Mutating a minibinder against a cyclin-like domain

The target is a cyclin-like domain-containing protein from Bilateria.

Target sequence: MEKKKPKLSWPCWYYDKADLKKTPSLADGVPAETEARYRREGPRFIFDMGTRLGLHHDTIATAIVFFHRFYMFHSFKLFPRHITATCCLFLAGKVEETPKKCKDLIKVARG

Starting binder: QSLSSIDFKEIFEALLAIAQTSFGKDKIFRKLFSKKKRKRISKKLPKVADDFSSNDDDDDDADDFFDFFLSN

Co-folded model of the target and the binder:
Amino acid sequence: MEKKKPKLSWPCWYYDKADLKKTPSLADGVPAETEARYRREGPRFIFDMGTRLGLHHDTIATAIVFFHRFYMFHSFKLFPRHITATCCLFLAGKVEETPKKCKDLIKVARG
Amino acid sequence: QSLSSIDFKEIFEALLAIAQTSFGKDKIFRKLFSKKKRKRISKKLPKVADDFSSNDDDDDDADDFFDFFLSN
Repeated sequence: MEKKKPKLSWPCWYYDKADLKKTPSLADGVPAETEARYRREGPRFIFDMGTRLGLHHDTIATAIVFFHRFYMFHSFKLFPRHITATCCLFLAGKVEETPKKCKDLIKVARG
Repeated sequence: QSLSSIDFKEIFEALLAIAQTSFGKDKIFRKLFSKKKRKRISKKLPKVADDFSSNDDDDDDADDFFDFFLSN
């Protein structure tokens, strides 16, 4: 029997609550509830895009980790979550050797 | 020069910098990614960064991405 990490359902499950009380977004005046919502929406957006693109779950998970790390150093006010999420998936594809072109990513992002 | 434009290249380079700075040493990456995966990604990140910054072949990609977010 194997215990696997939760499948993309928990936006910040690998950061402590203390880490999330001191973020660049909060320093920029983004309300804490708004940041929490964005940290839930970003991974869902990445999961949806990655699934539509046929990416392996490992690649999608890598992109989600990149998304959360990015916003520990940058503000949601300055870096729009959907653009950043798309960039994370692009990078994850490159490093996981399943690259997707930006055109394909943008097409899926539009819906 | 547009003040409201979002440069995909700038965002991607910032993302690469963060990924490269602590990758492999970051507690969260060590907790979530296997040693094999961390080693593979750590080797790829500098190459991806070099290819992206010196490669003009992705200019169509950047322009399409830019147009998408400006039009929305």

None of these binders was made or assayed; all structures and effects on binding are predictions.

Trial 1. What does I28E, in the binder's second helix, do to the starting design?

Result: Computed binding goes up sharply, and this variant becomes the parent sequence. I28 lay against target Y14 and Y15, whereas glutamate finds no lasting partner. Elsewhere, binder I11, K37 and D64 gain packing against target T84, E96 and R110, respectively, while some packing on target R69 and E97 disappears. The benefit may come from this rearrangement.

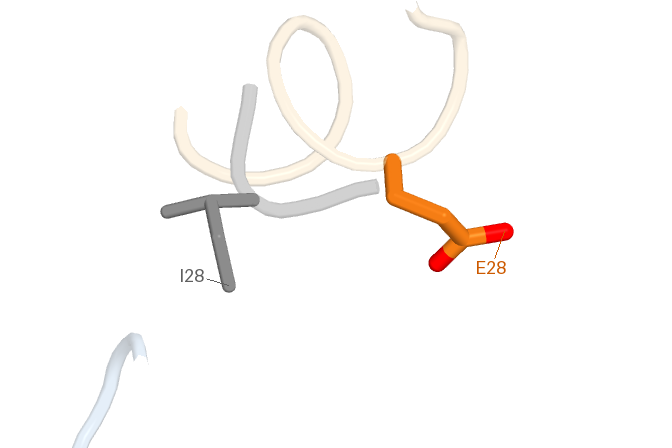
I28E, with the old side chain gray and the new one orange; target residues, blue in other close-ups, are too distant to appear. In every panel, a dashed line is a polar contact in that particular model; only those that persist from model to model count as bonds in the text.

Trial 2. How does the parent sequence respond to A19N+I41V, in the first and third helices?

Result: Predicted binding is much weaker. A19 grazed target F66 and L91, and I41 met target V95; the variant cannot be placed reliably. A polar amide near hydrophobic residues or a shortened side chain could be responsible.

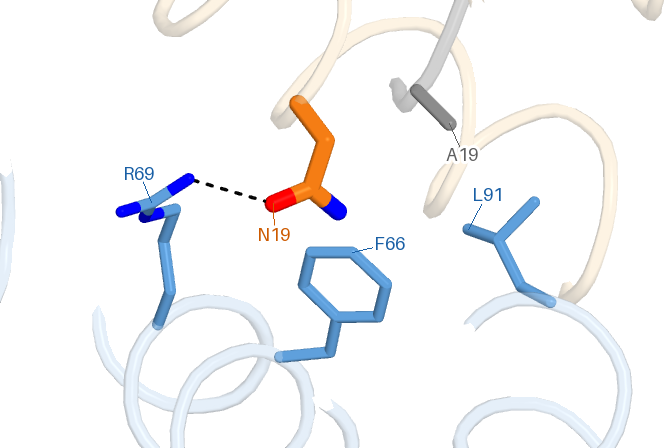
A19N beside target F66, R69 and L91.

Trial 3. What happens with D26M, in the loop after the first helix?

Result: Predicted affinity decreases steeply. D26 formed a salt bridge with target R69, which uncharged methionine cannot do. That loss may explain why no dependable binding arrangement emerges.

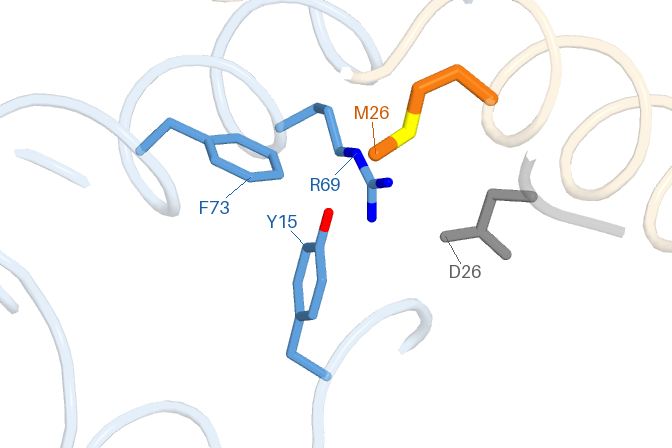
D26M overlaid on the parent's pose, with target Y15, R69 and F73.

Trial 4. What follows from L16N+I41L, in the first and third helices?

Result: The variant is expected to be a much weaker binder. N16 loses the leucine's hydrophobic contact with target L91, while L41 still meets target V95. The binder shifts, and its K37 loses a hydrogen bond to the backbone of target D58. L16N seems the likelier cause, but is not tested alone.

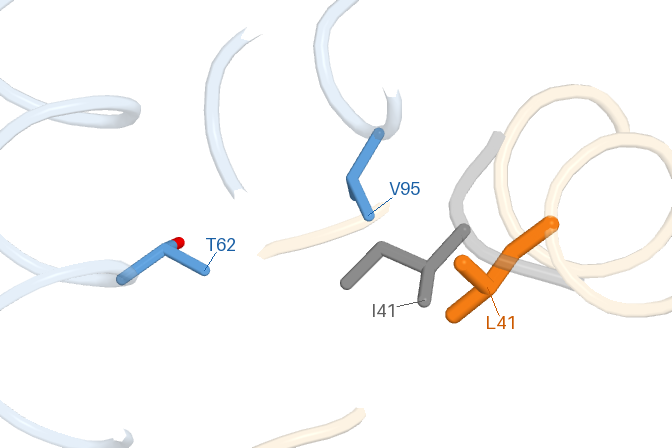
I41L with target T62 and V95.

Trial 5. How does an aromatic ring in the loop, D26Y, fare?

Result: Computed binding goes far down, with no trustworthy pose. Like methionine, tyrosine removes the charge that paired with target R69, suggesting that bulk cannot replace that salt bridge.

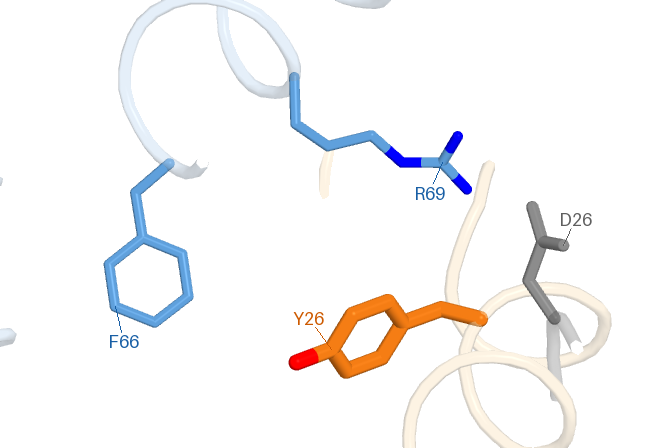
D26Y overlaid on the parent's pose, near target F66 and R69.

Trial 6. What is the effect of F29L+R40E, in the second and third helices?

Result: Predicted affinity decreases greatly, and the binder's placement becomes uncertain. F29 rested against target V65, F66 and R69, and R40 paired with target E96. Leucine offers less surface and glutamate could repel that acid, so either may contribute.

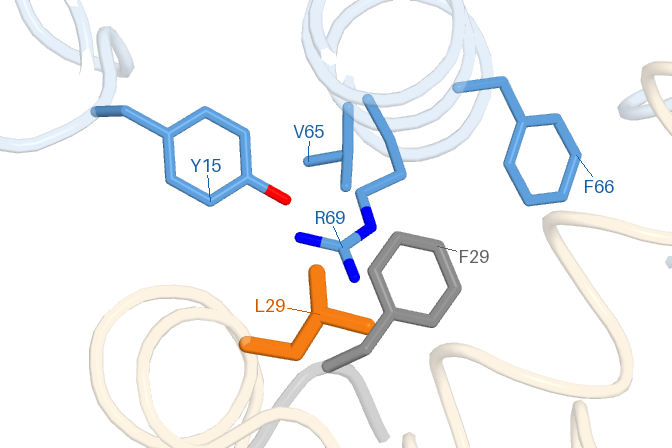
F29L among target Y15, V65, F66 and R69.

Trial 7. What about S22D+F29Y, in the first and second helices?

Result: Predicted binding is far weaker. D22 replaces serine's hydrogen bond to target R69 with a salt bridge, but Y29 leaves target V65, F66 and R69 and only brushes target Y14. The added hydroxyl may suit that largely hydrophobic patch poorly, though S22D could also be costly.

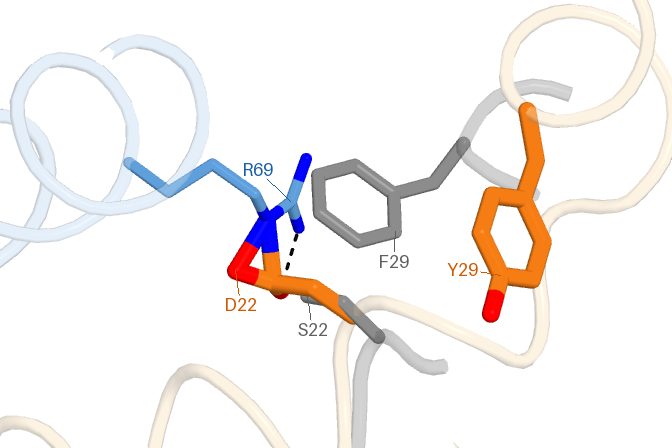
S22D+F29Y with target R69, the old binder overlaid on the new pose.

Trial 8. How does D26E+F69L, in the loop and fourth helix, compare with the parent sequence?

Result: Computed binding goes down sharply, leaving no reliable pose. Glutamate keeps the charge that paired with target R69 but reaches farther, while leucine removes a ring that touched target I83 and T86. Their effects cannot be separated.

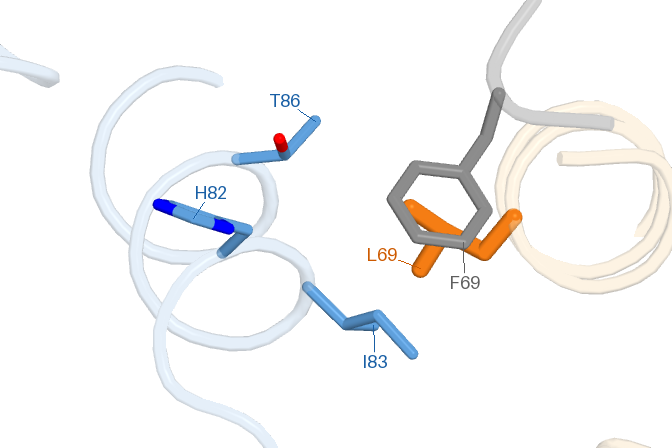
F69L overlaid on the parent's pose, with target H82, I83 and T86.

Trial 9. What does F12Y+D60N do in the first and fourth helices?

Result: Predicted affinity decreases markedly. Y12 keeps the contacts with target C87, F90 and L91, and position 60 has no stable partner before or after, so local contacts do not explain the drop. Farther away, binder D64 loses its salt bridge to target R110, although binder K44 gains one to target E97.

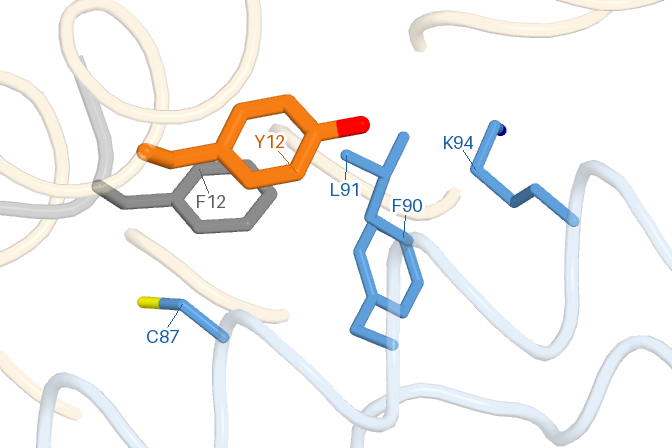
F12Y with target C87, F90, L91 and K94.

Trial 10. What comes of D26N+F65I, in the loop and fourth helix?

Result: This is expected to be a weaker binder. Neutral N26 only skims target R69, losing the salt bridge. I65 retains target T86 and I106 but trades target F90 for C102. Lost charge pairing and lost aromatic packing are both plausible causes.

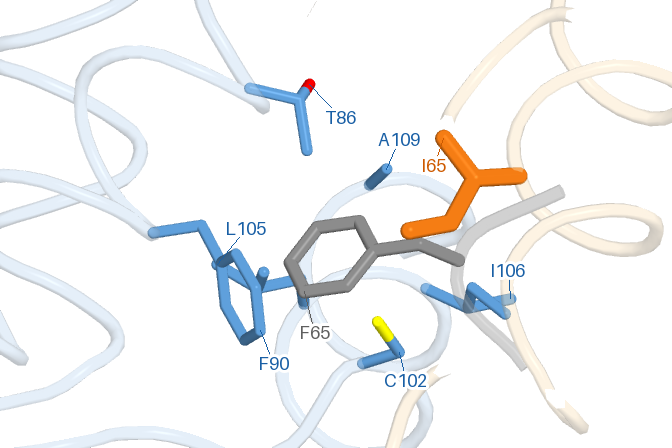
F65I with nearby target residues, including T86, F90, C102 and I106.

Trial 11. How does F8Y+F69V, in the first and fourth helices, turn out?

Result: Predicted binding is stronger, and both mutations join the parent sequence. Y8 touches target I83 and C87 more lightly than F8 did. V69 keeps target T86 and exchanges target I83 for F45 and M49, while binder F65, F66 and F68 gain contacts with target L89, F90 and L53, respectively. The smaller valine may let the fourth helix settle more closely, though neither mutation is isolated.

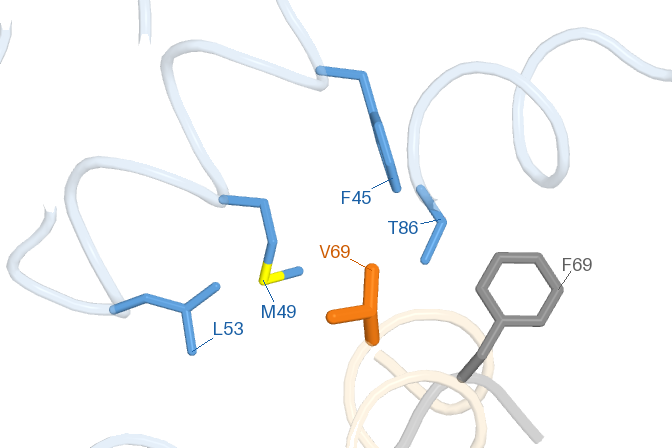
F69V with target F45, M49, L53 and T86, the old binder overlaid on the new pose.

Trial 12. What happens when the third helix receives K37Y?

Result: Computed binding goes down steeply, and no convincing pose remains. K37 hydrogen-bonded to target T62 and the backbone of target D58, and formed a salt bridge with target E96. A neutral ring probably cannot reproduce the network made by a flexible, charged lysine.

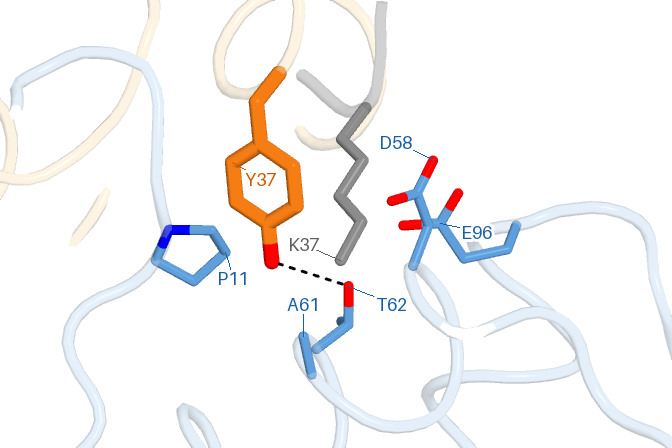
K37Y with target neighbours including D58, T62 and E96.

Trial 13. How does the first helix respond to A19I+S22D?

Result: Predicted binding is much weaker, with the binder's position unresolved. Isoleucine may crowd the spot where alanine lightly met target F66 and L91, while aspartate replaces the serine that hydrogen-bonded to target R69. Either could be responsible.

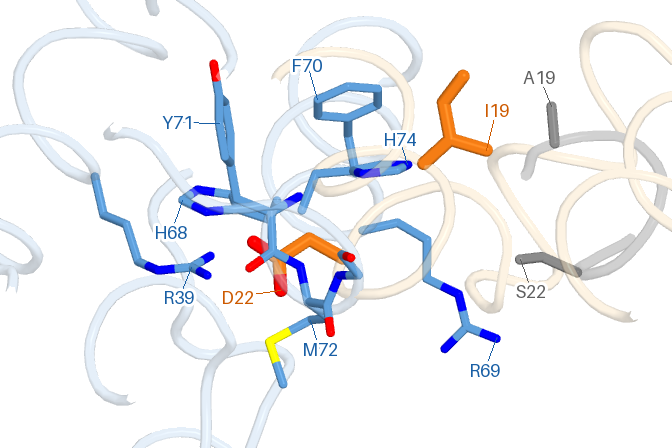
A19I+S22D overlaid on the parent's pose, with target residues including R69, F70 and F73.

Trial 14. What is the effect of Q1S+K44R, at the N-terminus and in the third helix?

Result: Predicted affinity increases, and both mutations are carried forward. Position 1 has no persistent contact in either form. R44 keeps lysine's packing against target V95 and adds hydrogen bonds to the backbone of target V95 and E97. Arginine's broad hydrogen-bonding group offers a plausible explanation, but K44R is not tested alone.

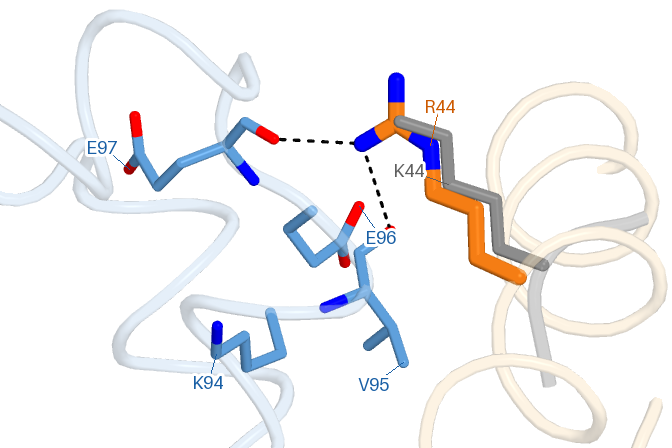
K44R with target K94, V95, E96 and E97.

Trial 15. What does R40K do, one helical turn away?

Result: Computed binding is essentially unchanged, and the parent sequence keeps R40. Lysine still lies against target E96, with a backbone hydrogen bond replacing the salt bridge, apparently an even trade.

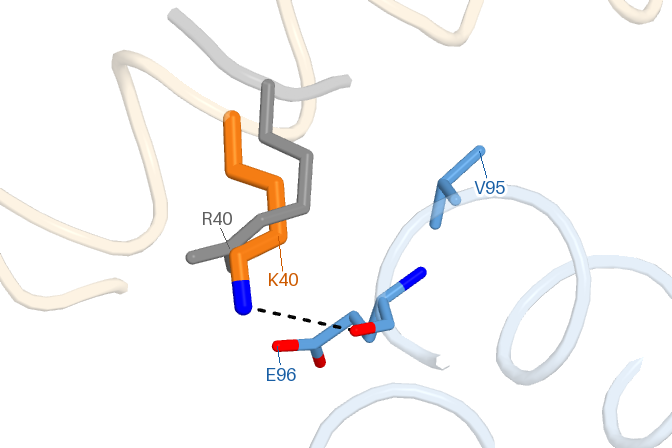
R40K beside target V95 and E96.

Trial 16. How does L3Y+S22D, in the N-terminal loop and first helix, fare?

Result: The variant is expected to be a far weaker binder. Y3 loses leucine's faint contact with target I83. D22 again forms a salt bridge with target R69, while binder L16 loses its packing against target L91. Every pair containing S22D fares poorly, suggesting that serine suits this position better despite the available charge pairing.

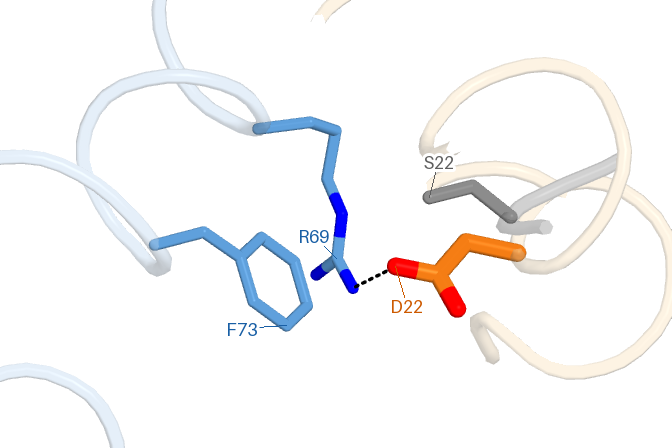
S22D with target R69 and F73.

The best design overall carries Q1S+F8Y+I28E+K44R+F69V. Its predicted binding is much stronger than the starting binder's, and its interface is modelled with confidence.

Final binder: SSLSSIDYKEIFEALLAIAQTSFGKDKEFRKLFSKKKRKRISKRLPKVADDFSSNDDDDDDADDFFDFVLSN

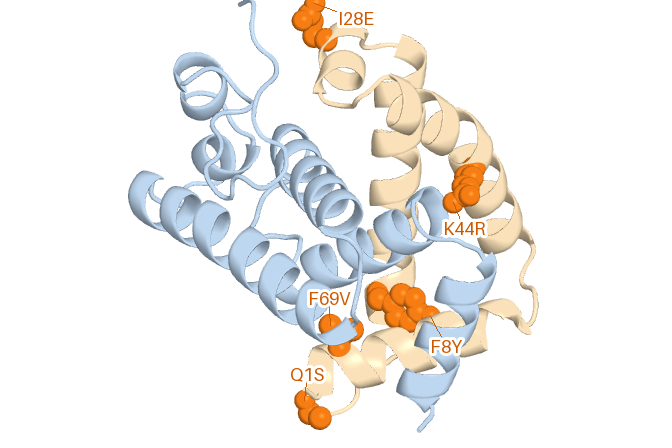
The final complex, with the target pale blue, the binder pale orange and side chains that differ from the start as orange spheres.

The predictions favor hydrophobic binder side chains over the target's helices: I11, F12, L15 and L16 around target C87 and L91; F29 on target V65 and F66; I41 and L45 on target V95; and F65, F66 and a small V69 around target T86. Among polar binder positions, they favor serine at 22 and aspartate at 26 for target R69, lysine at 37 for target D58, T62 and E96, either arginine or lysine at 40, and arginine at 44 for the target backbone. Glutamate is preferred to isoleucine at 28, even without a steady contact.

They disfavor replacing binder D26 or K37 with large neutral residues. With less certainty, because the mutations come in pairs, they also argue against aspartate at 22, enlarging A19, reversing the charge at 40, and adding polar groups at binder positions 12, 16 and 29.